The target was histidinol-phosphatase: MKLAIFDLDNTLLGGDSDESWGDFMVELGLRDAETYGQKNQAFYQDYLNGTLDIFAFQRFMLEVVTEHPLEQMLEWRSQFLEQKIKPILLPKAFDLIKSHRQQGHELLIITATNRFITGPIAELLGIEDMLATEPEMLDGQYTGDLTGTPCFAEGKITRLKAWLEERGASLEQENLETWFYSDSRNDTPLLEQVTHPFAVDPDPTLKQTAQARGWKILSLR

The starting nanobody, numbered sequentially along its chain, was: EVQLVESGGGVVQPGRSLRLSCAASGFPLSFYMMHWVRQAPGKGLEWIGNILNEENINYNPSLKSLVTISRDDSTNTLYLQMNSLRAEDTAIYYCARTGYFSDHYRYWGKGTLVTVSS

Here is the predicted structure of the unmutated complex.
Amino acid sequence: MKLAIFDLDNTLLGGDSDESWGDFMVELGLRDAETYGQKNQAFYQDYLNGTLDIFAFQRFMLEVVTEHPLEQMLEWRSQFLEQKIKPILLPKAFDLIKSHRQQGHELLIITATNRFITGPIAELLGIEDMLATEPEMLDGQYTGDLTGTPCFAEGKITRLKAWLEERGASLEQENLETWFYSDSRNDTPLLEQVTHPFAVDPDPTLKQTAQARGWKILSLR
Amino acid sequence: EVQLVESGGGVVQPGRSLRLSCAASGFPLSFYMMHWVRQAPGKGLEWIGNILNEENINYNPSLKSLVTISRDDSTNTLYLQMNSLRAEDTAIYYCARTGYFSDHYRYWGKGTLVTVSS
């Protein structure tokens, strides 16, 4: 099995889908700029302090989805794709995806951002399989809560192992060849476990790690 | 589209003050931590300071007595006030923004040149 694994934000996109979603909700008037901004700042401070609760952050991002009829939220999400996501699609990301597809590799997006936001983005990129943070649905409605393991840091490894097991594979098997593309040091645990790790437009910490370990560094921007 | 445009640079005499501006578009300044960074001729980047909000402003200790960072959310503009300018403050000055859950400056302005000379 040959599997190409991609992080989404700042890797296949020239920006961050969570940031773009929050910005767009304020533009639509569905969130107040001052109070939404204050909560954003608090989560960012938690990240800098090493205390970020990724579930709390994703619940915060999902709140608005529960406050309106789902059909209306889906319409606003379509506008979000047109206005915020399409402008940050990277031509070189499409070239990379196409190269792996032409070689017959399986394609997988792995992202901490929730599936409500990222599902349609994966469709734009032409990648069917995705591991994302999963919003809970009951009776056709989003509850505002999450299910399963967050797809963040070591949680990405847990989610990838489960996905492989469903397909009769394991991360440790010798005939599994994996590529992983990421911009973030938060993904170092998974980068250390794949056959072909790639640092894509990396943050300074990941760039240093990649140079020290001989991981390839590239840009899709 | 995220854009940052610095202005207010120029030639100033030692001991004078100068205020630089950074006009932001495509995002609300109040959502993000914003930074001022400079690069003197032939030198690496030097961090000046950052602002998350009025209660969270941090400065490079070596510059703390000389600089003040502020912002005006109504005009989406970041400011750097510099006082008692010295020849060693000659540099290109940039405003920059980190992304969510990153210490990487993903967005930069083009910079504005400040030359301190008699």

Every structure and effect described here came from a computational prediction, not a measurement.

With Asn53Gln and Asn56Leu in CDR2, the complex was predicted to form far less readily than with the starting design, which remained the parent. The asparagines had hydrogen-bonded to the target's Gln41 and Gln45, respectively. The mutant could not be placed reliably, and neither mutation could be blamed alone.

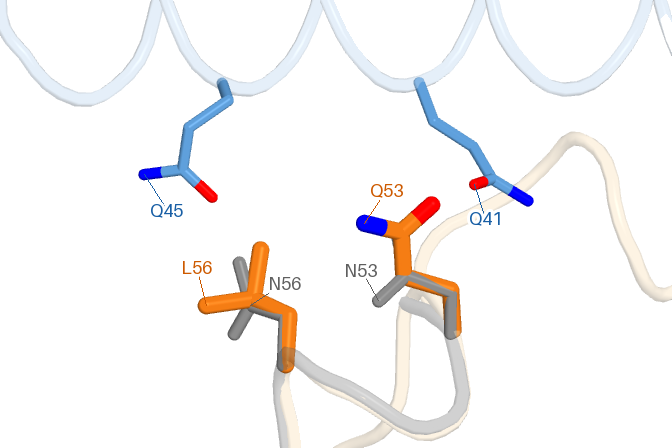
Asn53Gln and Asn56Leu beside target Gln41 and Gln45, with old side chains gray, new ones orange and target residues blue. Only one of the repeated predictions is pictured each time, with dashes for its possible hydrogen bonds; the text goes by what most predictions agree on, which may be fewer bonds.

As a variant of the parent, Tyr100Glu in CDR3 was a far weaker predicted binder. The tyrosine had lain against the target's Asp18, Glu19 and Phe57 and hydrogen-bonded to Asn40. No dependable structure emerged, but losing the ring and adding a carboxylate beside two acids were both plausible costs.

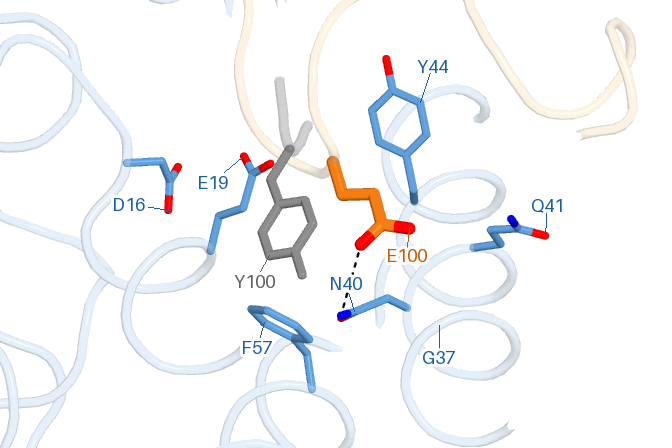
Tyr100Glu with target Glu19, Asn40 and Phe57.

Pairing Phe31Leu in CDR1 with Phe101His in CDR3 greatly destabilized the modelled complex. Phe31 had contacted the target's Val26, Ala33, Tyr36 and Gly37, and Phe101 its Tyr47, Leu52 and Phe57. Either largely nonpolar contact could have suffered, and the mutant's uncertain placement left the question open.

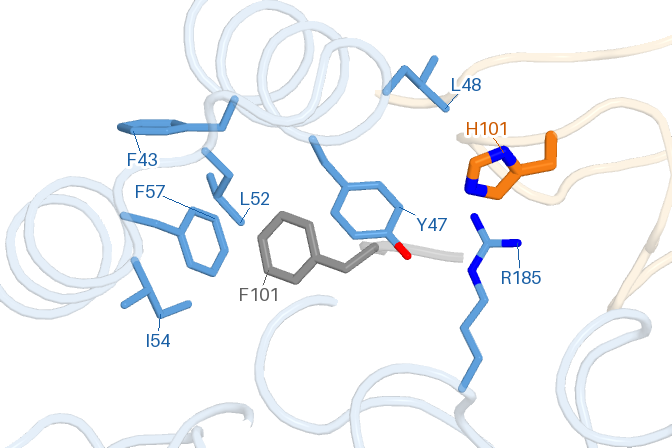
Phe101His with target Tyr47, Leu52 and Phe57.

The CDR3 mutant Gly99Arg was a weaker predicted binder than the parent. Glycine had only grazed the target's Glu19 and Tyr44. Despite the nearby acid, the arginine mutant found no convincing fit, perhaps because the loop needed glycine's small size or backbone freedom.

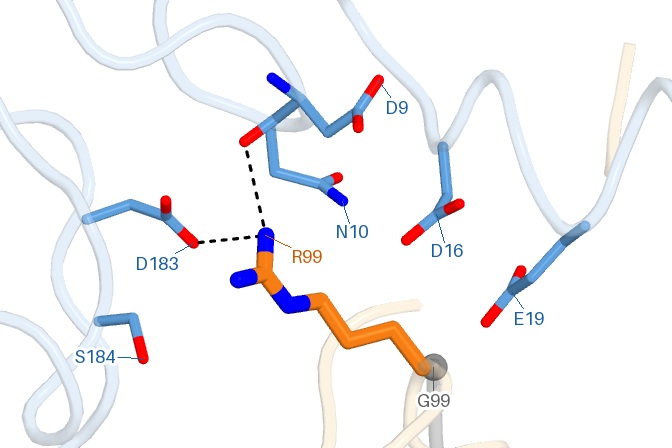
Gly99Arg with target Asp16, Glu19 and Asp183.

Given Met33Leu in CDR1, the nanobody was expected to bind worse. Methionine had rested on the target's Tyr44 and Leu48. The new contacts were uncertain, but a branched side chain may have followed that surface less well than a flexible one.

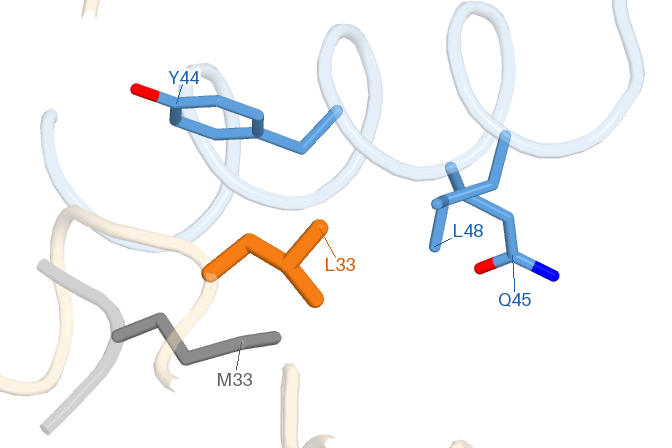
Met33Leu with target Tyr44, Gln45 and Leu48.

Upon Leu52His in the binder's CDR2, the complex was computed to form far less readily. Leucine had packed against the target's Gln41 and Tyr44, with a backbone hydrogen bond to Gln41. Histidine possibly offered too little nonpolar surface, although there was no trustworthy pose to confirm it.

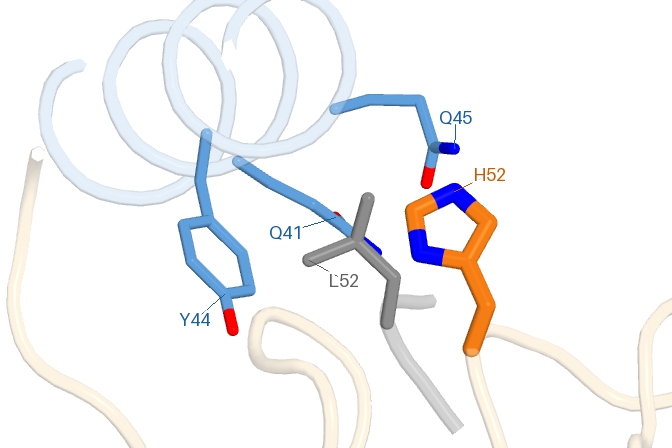
Binder Leu52His with target Gln41, Tyr44 and Gln45.

Relative to the parent, Phe101Tyr made a much weaker predicted binder. It added only a hydroxyl to the ring that had sat among the target's Tyr47, Leu52 and Phe57, yet the binding mode became uncertain. That hydrophobic pocket may have lacked room or a partner for a polar tip.

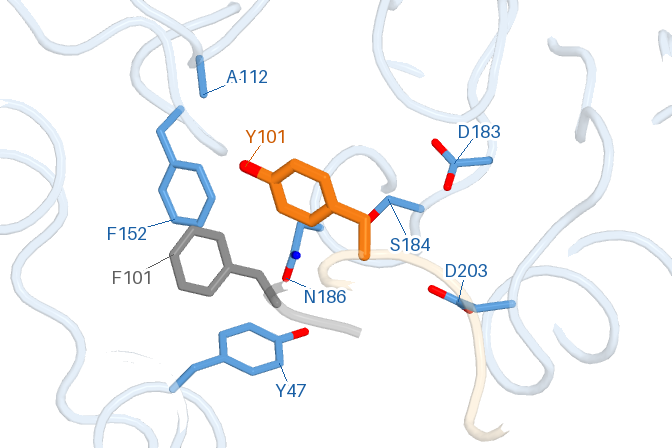
Phe101Tyr with target Tyr47, Phe152 and Asn186.

Together, Thr98Gly and His104Phe in CDR3 strongly destabilized the predicted complex. Thr98 had hydrogen-bonded to the target's Tyr44, while His104 had leaned on its Asp203 and Pro204. Glycine removed a hydroxyl and phenylalanine replaced a polar ring, but their effects could not be separated, and the pose was unresolved.

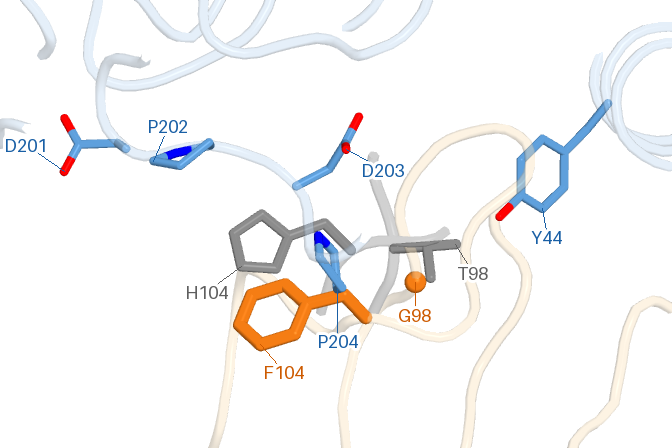
Thr98Gly and His104Phe with target Tyr44, Asp203 and Pro204.

The Thr98Phe mutant was computed to be a weaker binder than the parent. Its contacts could not be assigned, but phenylalanine, like glycine, had no hydroxyl to offer the target's Tyr44. Both results were consistent with a preference for a small hydrogen-bonding side chain.

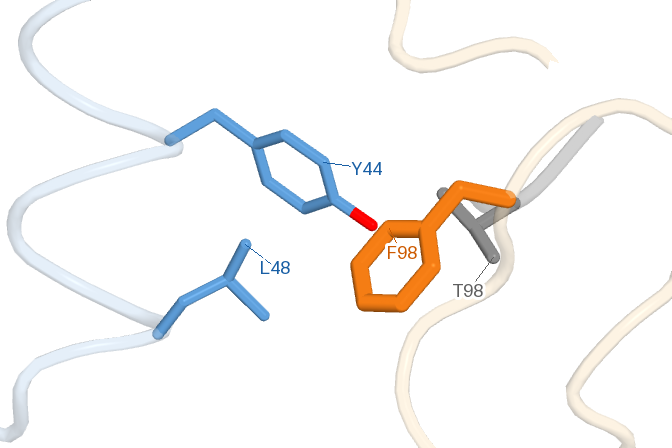
Thr98Phe with target Tyr44 and Leu48.

With Phe101Ser, the nanobody was expected to bind far worse. No credible complex appeared, presumably because a small polar side chain could not replace the ring's contacts with the target's Tyr47, Leu52 and Phe57.

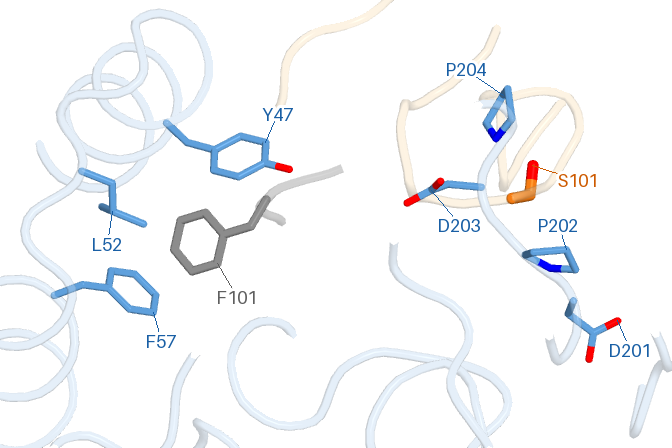
Phe101Ser with target Tyr47, Leu52 and Phe57.

Upon Ser30Ile in CDR1, the complex was predicted to form more readily, and this mutant became the parent. Isoleucine kept serine's backbone hydrogen bond to the target's Gln41 and added packing against Glu34 and Gly37. Covering the helix where glycine left it exposed probably helped. Meanwhile, the target's Asn40 lost its hydrogen bond with binder Tyr100 and gained a backbone one with binder Phe31.

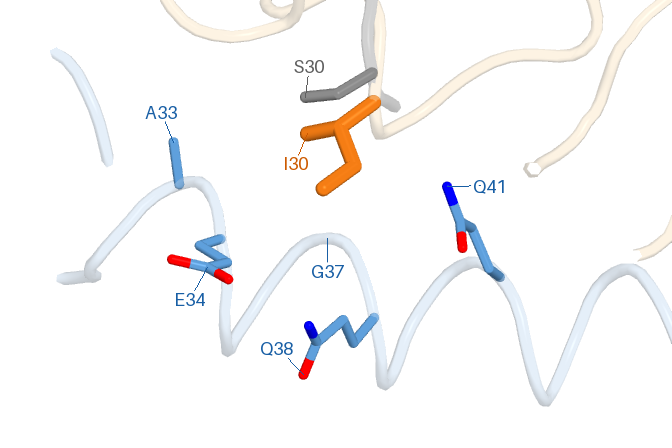
Ser30Ile with target Glu34, Gly37 and Gln41.

As a variant of this new parent, Phe27Tyr with Pro28Tyr in CDR1 was a weaker predicted binder. Position 27 still only brushed the target's Asp23, while position 28 kept contact with Val26 but lost Asp23. Binder Phe31 picked up that aspartate and Tyr100 regained its bond to target Asn40, so the contacts gave no clear explanation. Losing proline's rigidity may have mattered.

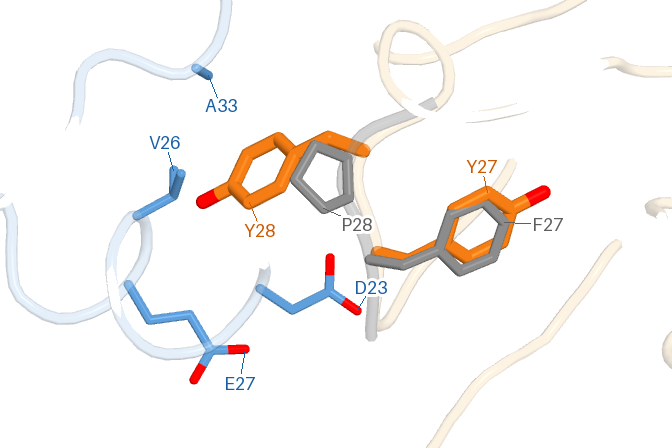
Phe27Tyr and Pro28Tyr with target Asp23, Val26 and Glu27.

His104Tyr greatly destabilized the modelled complex. Tyrosine met the target's Asp203 and Pro204 as histidine had. Binder Tyr100 recovered its bond to target Asn40, but binder Arg106 lost a hydrogen bond to the backbone of target Asp201. The larger ring may have disturbed the loop, though these modest changes hardly explained so large an effect.

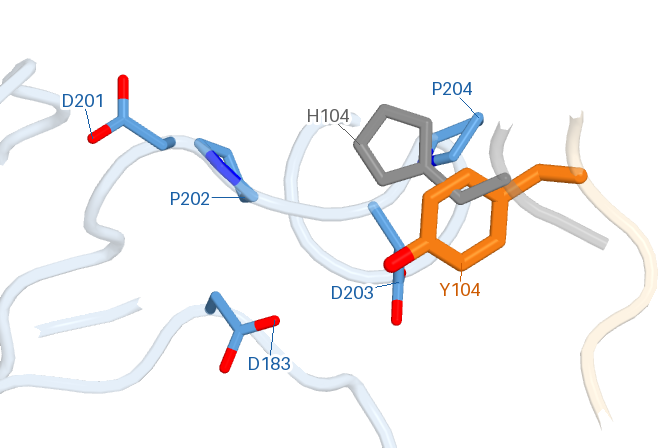
His104Tyr with target Asp201, Asp203 and Pro204.

The Tyr100Phe mutant was a weaker predicted binder than the parent. Phenylalanine retained packing against the target's Glu19 and Asn40 and the backbone bond to Glu19, but lost Asp18 and Phe57. The hydroxyl thus seemed to help seat the ring in this partly polar site.

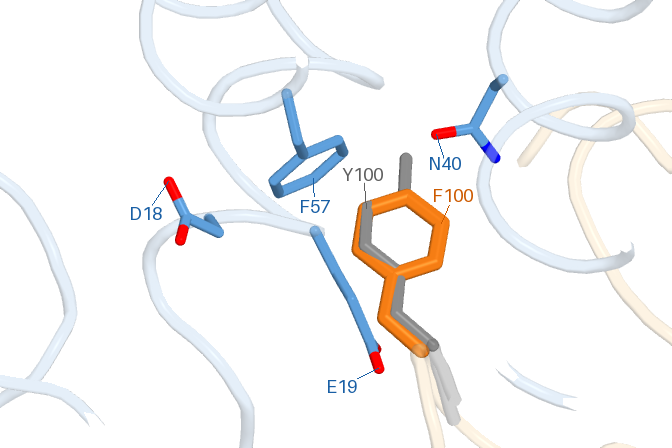
Tyr100Phe with target Asp18, Glu19, Asn40 and Phe57.

Given Phe101Leu, the nanobody was expected to bind much worse. The parent's ring had nestled among the target's Phe43, Tyr44, Tyr47, Leu52 and Phe57, whereas the mutant had no well-defined position. Hydrophobicity alone was apparently insufficient in a pocket lined with aromatic rings.

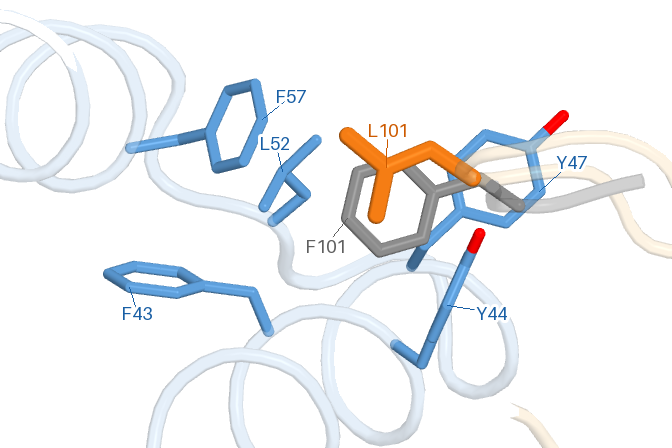
Phe101Leu with target Phe43, Tyr44, Tyr47, Leu52 and Phe57.

After Met33Ile, the complex was predicted to form far less readily. Methionine had touched the target's Tyr44 in this parent, and the mutant could not be positioned with confidence. As with leucine, branching was a plausible problem, this time closer to the backbone.

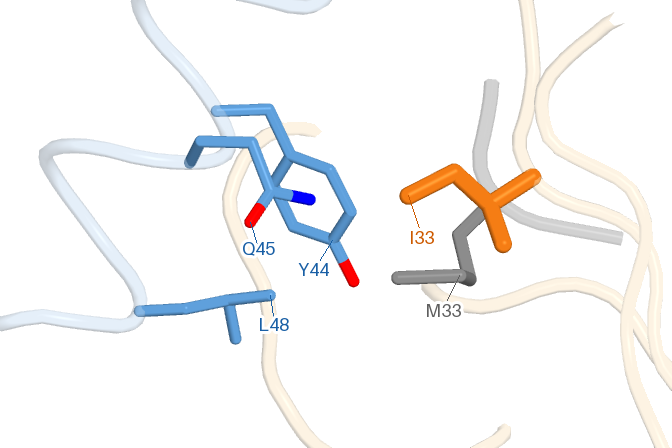
Met33Ile with target Tyr44, Gln45 and Leu48.

Compared with the parent, the nanobody carrying Phe31Leu and Leu52Tyr was a stronger predicted binder, and both mutations were carried forward. Leu31 kept the target's Val26, Ala33 and Tyr36, gave up Gly37, and switched its backbone hydrogen bond from Asn40 to Gln41. Tyr52 lost leucine's contact with target Tyr44 and its backbone bond to Gln41, but lay against Gly37 and Gln41 and hydrogen-bonded to the backbone of Gly37 and Gln38.

The pose shifted as well. Binder Gly26 gained a backbone bond to target Lys84, binder Pro28 reached target Glu27, and binder Ile30 traded its earlier contacts for target Ala33. Tyrosine's reach to the helix backbone may have supplied what the shorter histidine could not, although neither mutation was tested alone. The tolerance of Leu31 here also suggested that Phe101His had been the main liability in the earlier pairing.

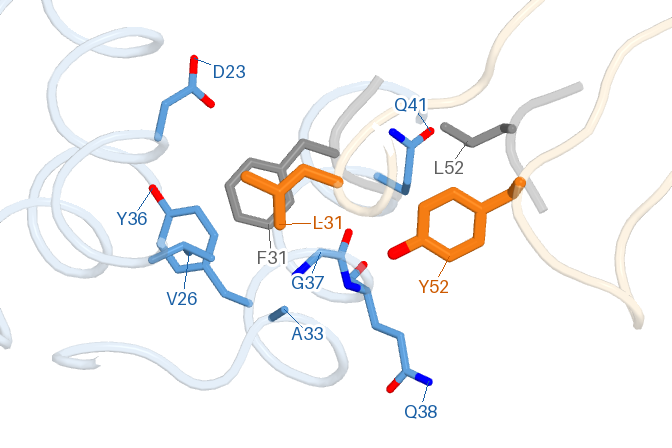
Binder Phe31Leu and Leu52Tyr with target Val26, Tyr36, Gly37, Gln38 and Gln41.

Phe27Tyr on its own stabilized the modelled complex and was retained. Phenylalanine had only skimmed the target's Asp23 and Glu27, whereas tyrosine packed against Asp23, its more polar ring perhaps suiting that acidic edge. Elsewhere, the binder's framework Glu1 reached target Ile88, and binder Phe101 gained contact with target Phe152 and a backbone bond to Asn186. This pointed to Pro28Tyr as the likely cost in the earlier double mutant, though the parent had since changed.

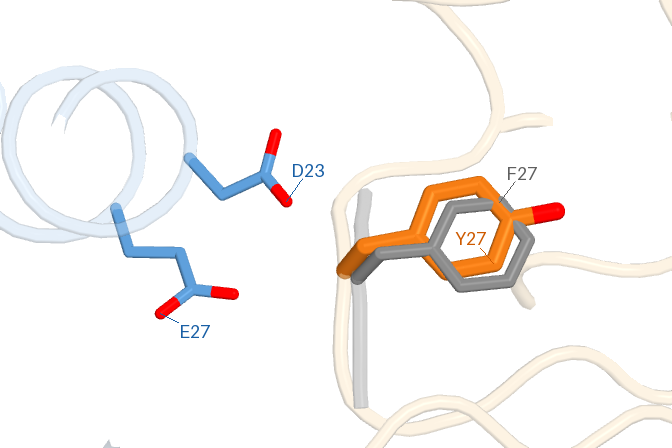
Phe27Tyr with target Asp23 and Glu27.

The best design combined Phe27Tyr, Ser30Ile, Phe31Leu and Leu52Tyr. It was predicted to bind far better than the starting nanobody, with moderate confidence in the modelled interface.

Its sequence was: EVQLVESGGGVVQPGRSLRLSCAASGYPLILYMMHWVRQAPGKGLEWIGNIYNEENINYNPSLKSLVTISRDDSTNTLYLQMNSLRAEDTAIYYCARTGYFSDHYRYWGKGTLVTVSS

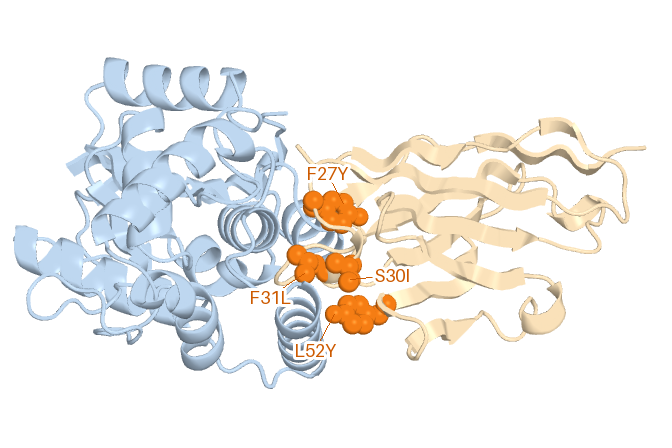
The whole final complex, with the target pale blue, the binder pale orange and side chains that differ from the start as orange spheres.

Overall, the predictions favored keeping CDR3 intact. They called for phenylalanine at binder position 101, in the pocket around the target's Tyr47 and Phe57, and tyrosine at 100 beside its Asp18 and Glu19, supported by a hydrogen-bonding Thr98, a small Gly99 and a compact His104. The binder's Arg97, Asp103 and Arg106 formed salt bridges with the target's Glu19, Arg185 and Asp183, respectively, but were never varied.

The predicted gains came from CDR1 and CDR2: tyrosine at 27 against the target's Asp23, isoleucine at 30 on the helical surface, and leucine at 31 paired with a tyrosine at 52 that reached the target backbone. The predictions disfavored branched replacements for the binder's Met33, histidine at 52, bulky residues at 98, 99 or 104, an acid or a bare phenyl ring at 100, and every tested departure from phenylalanine at 101.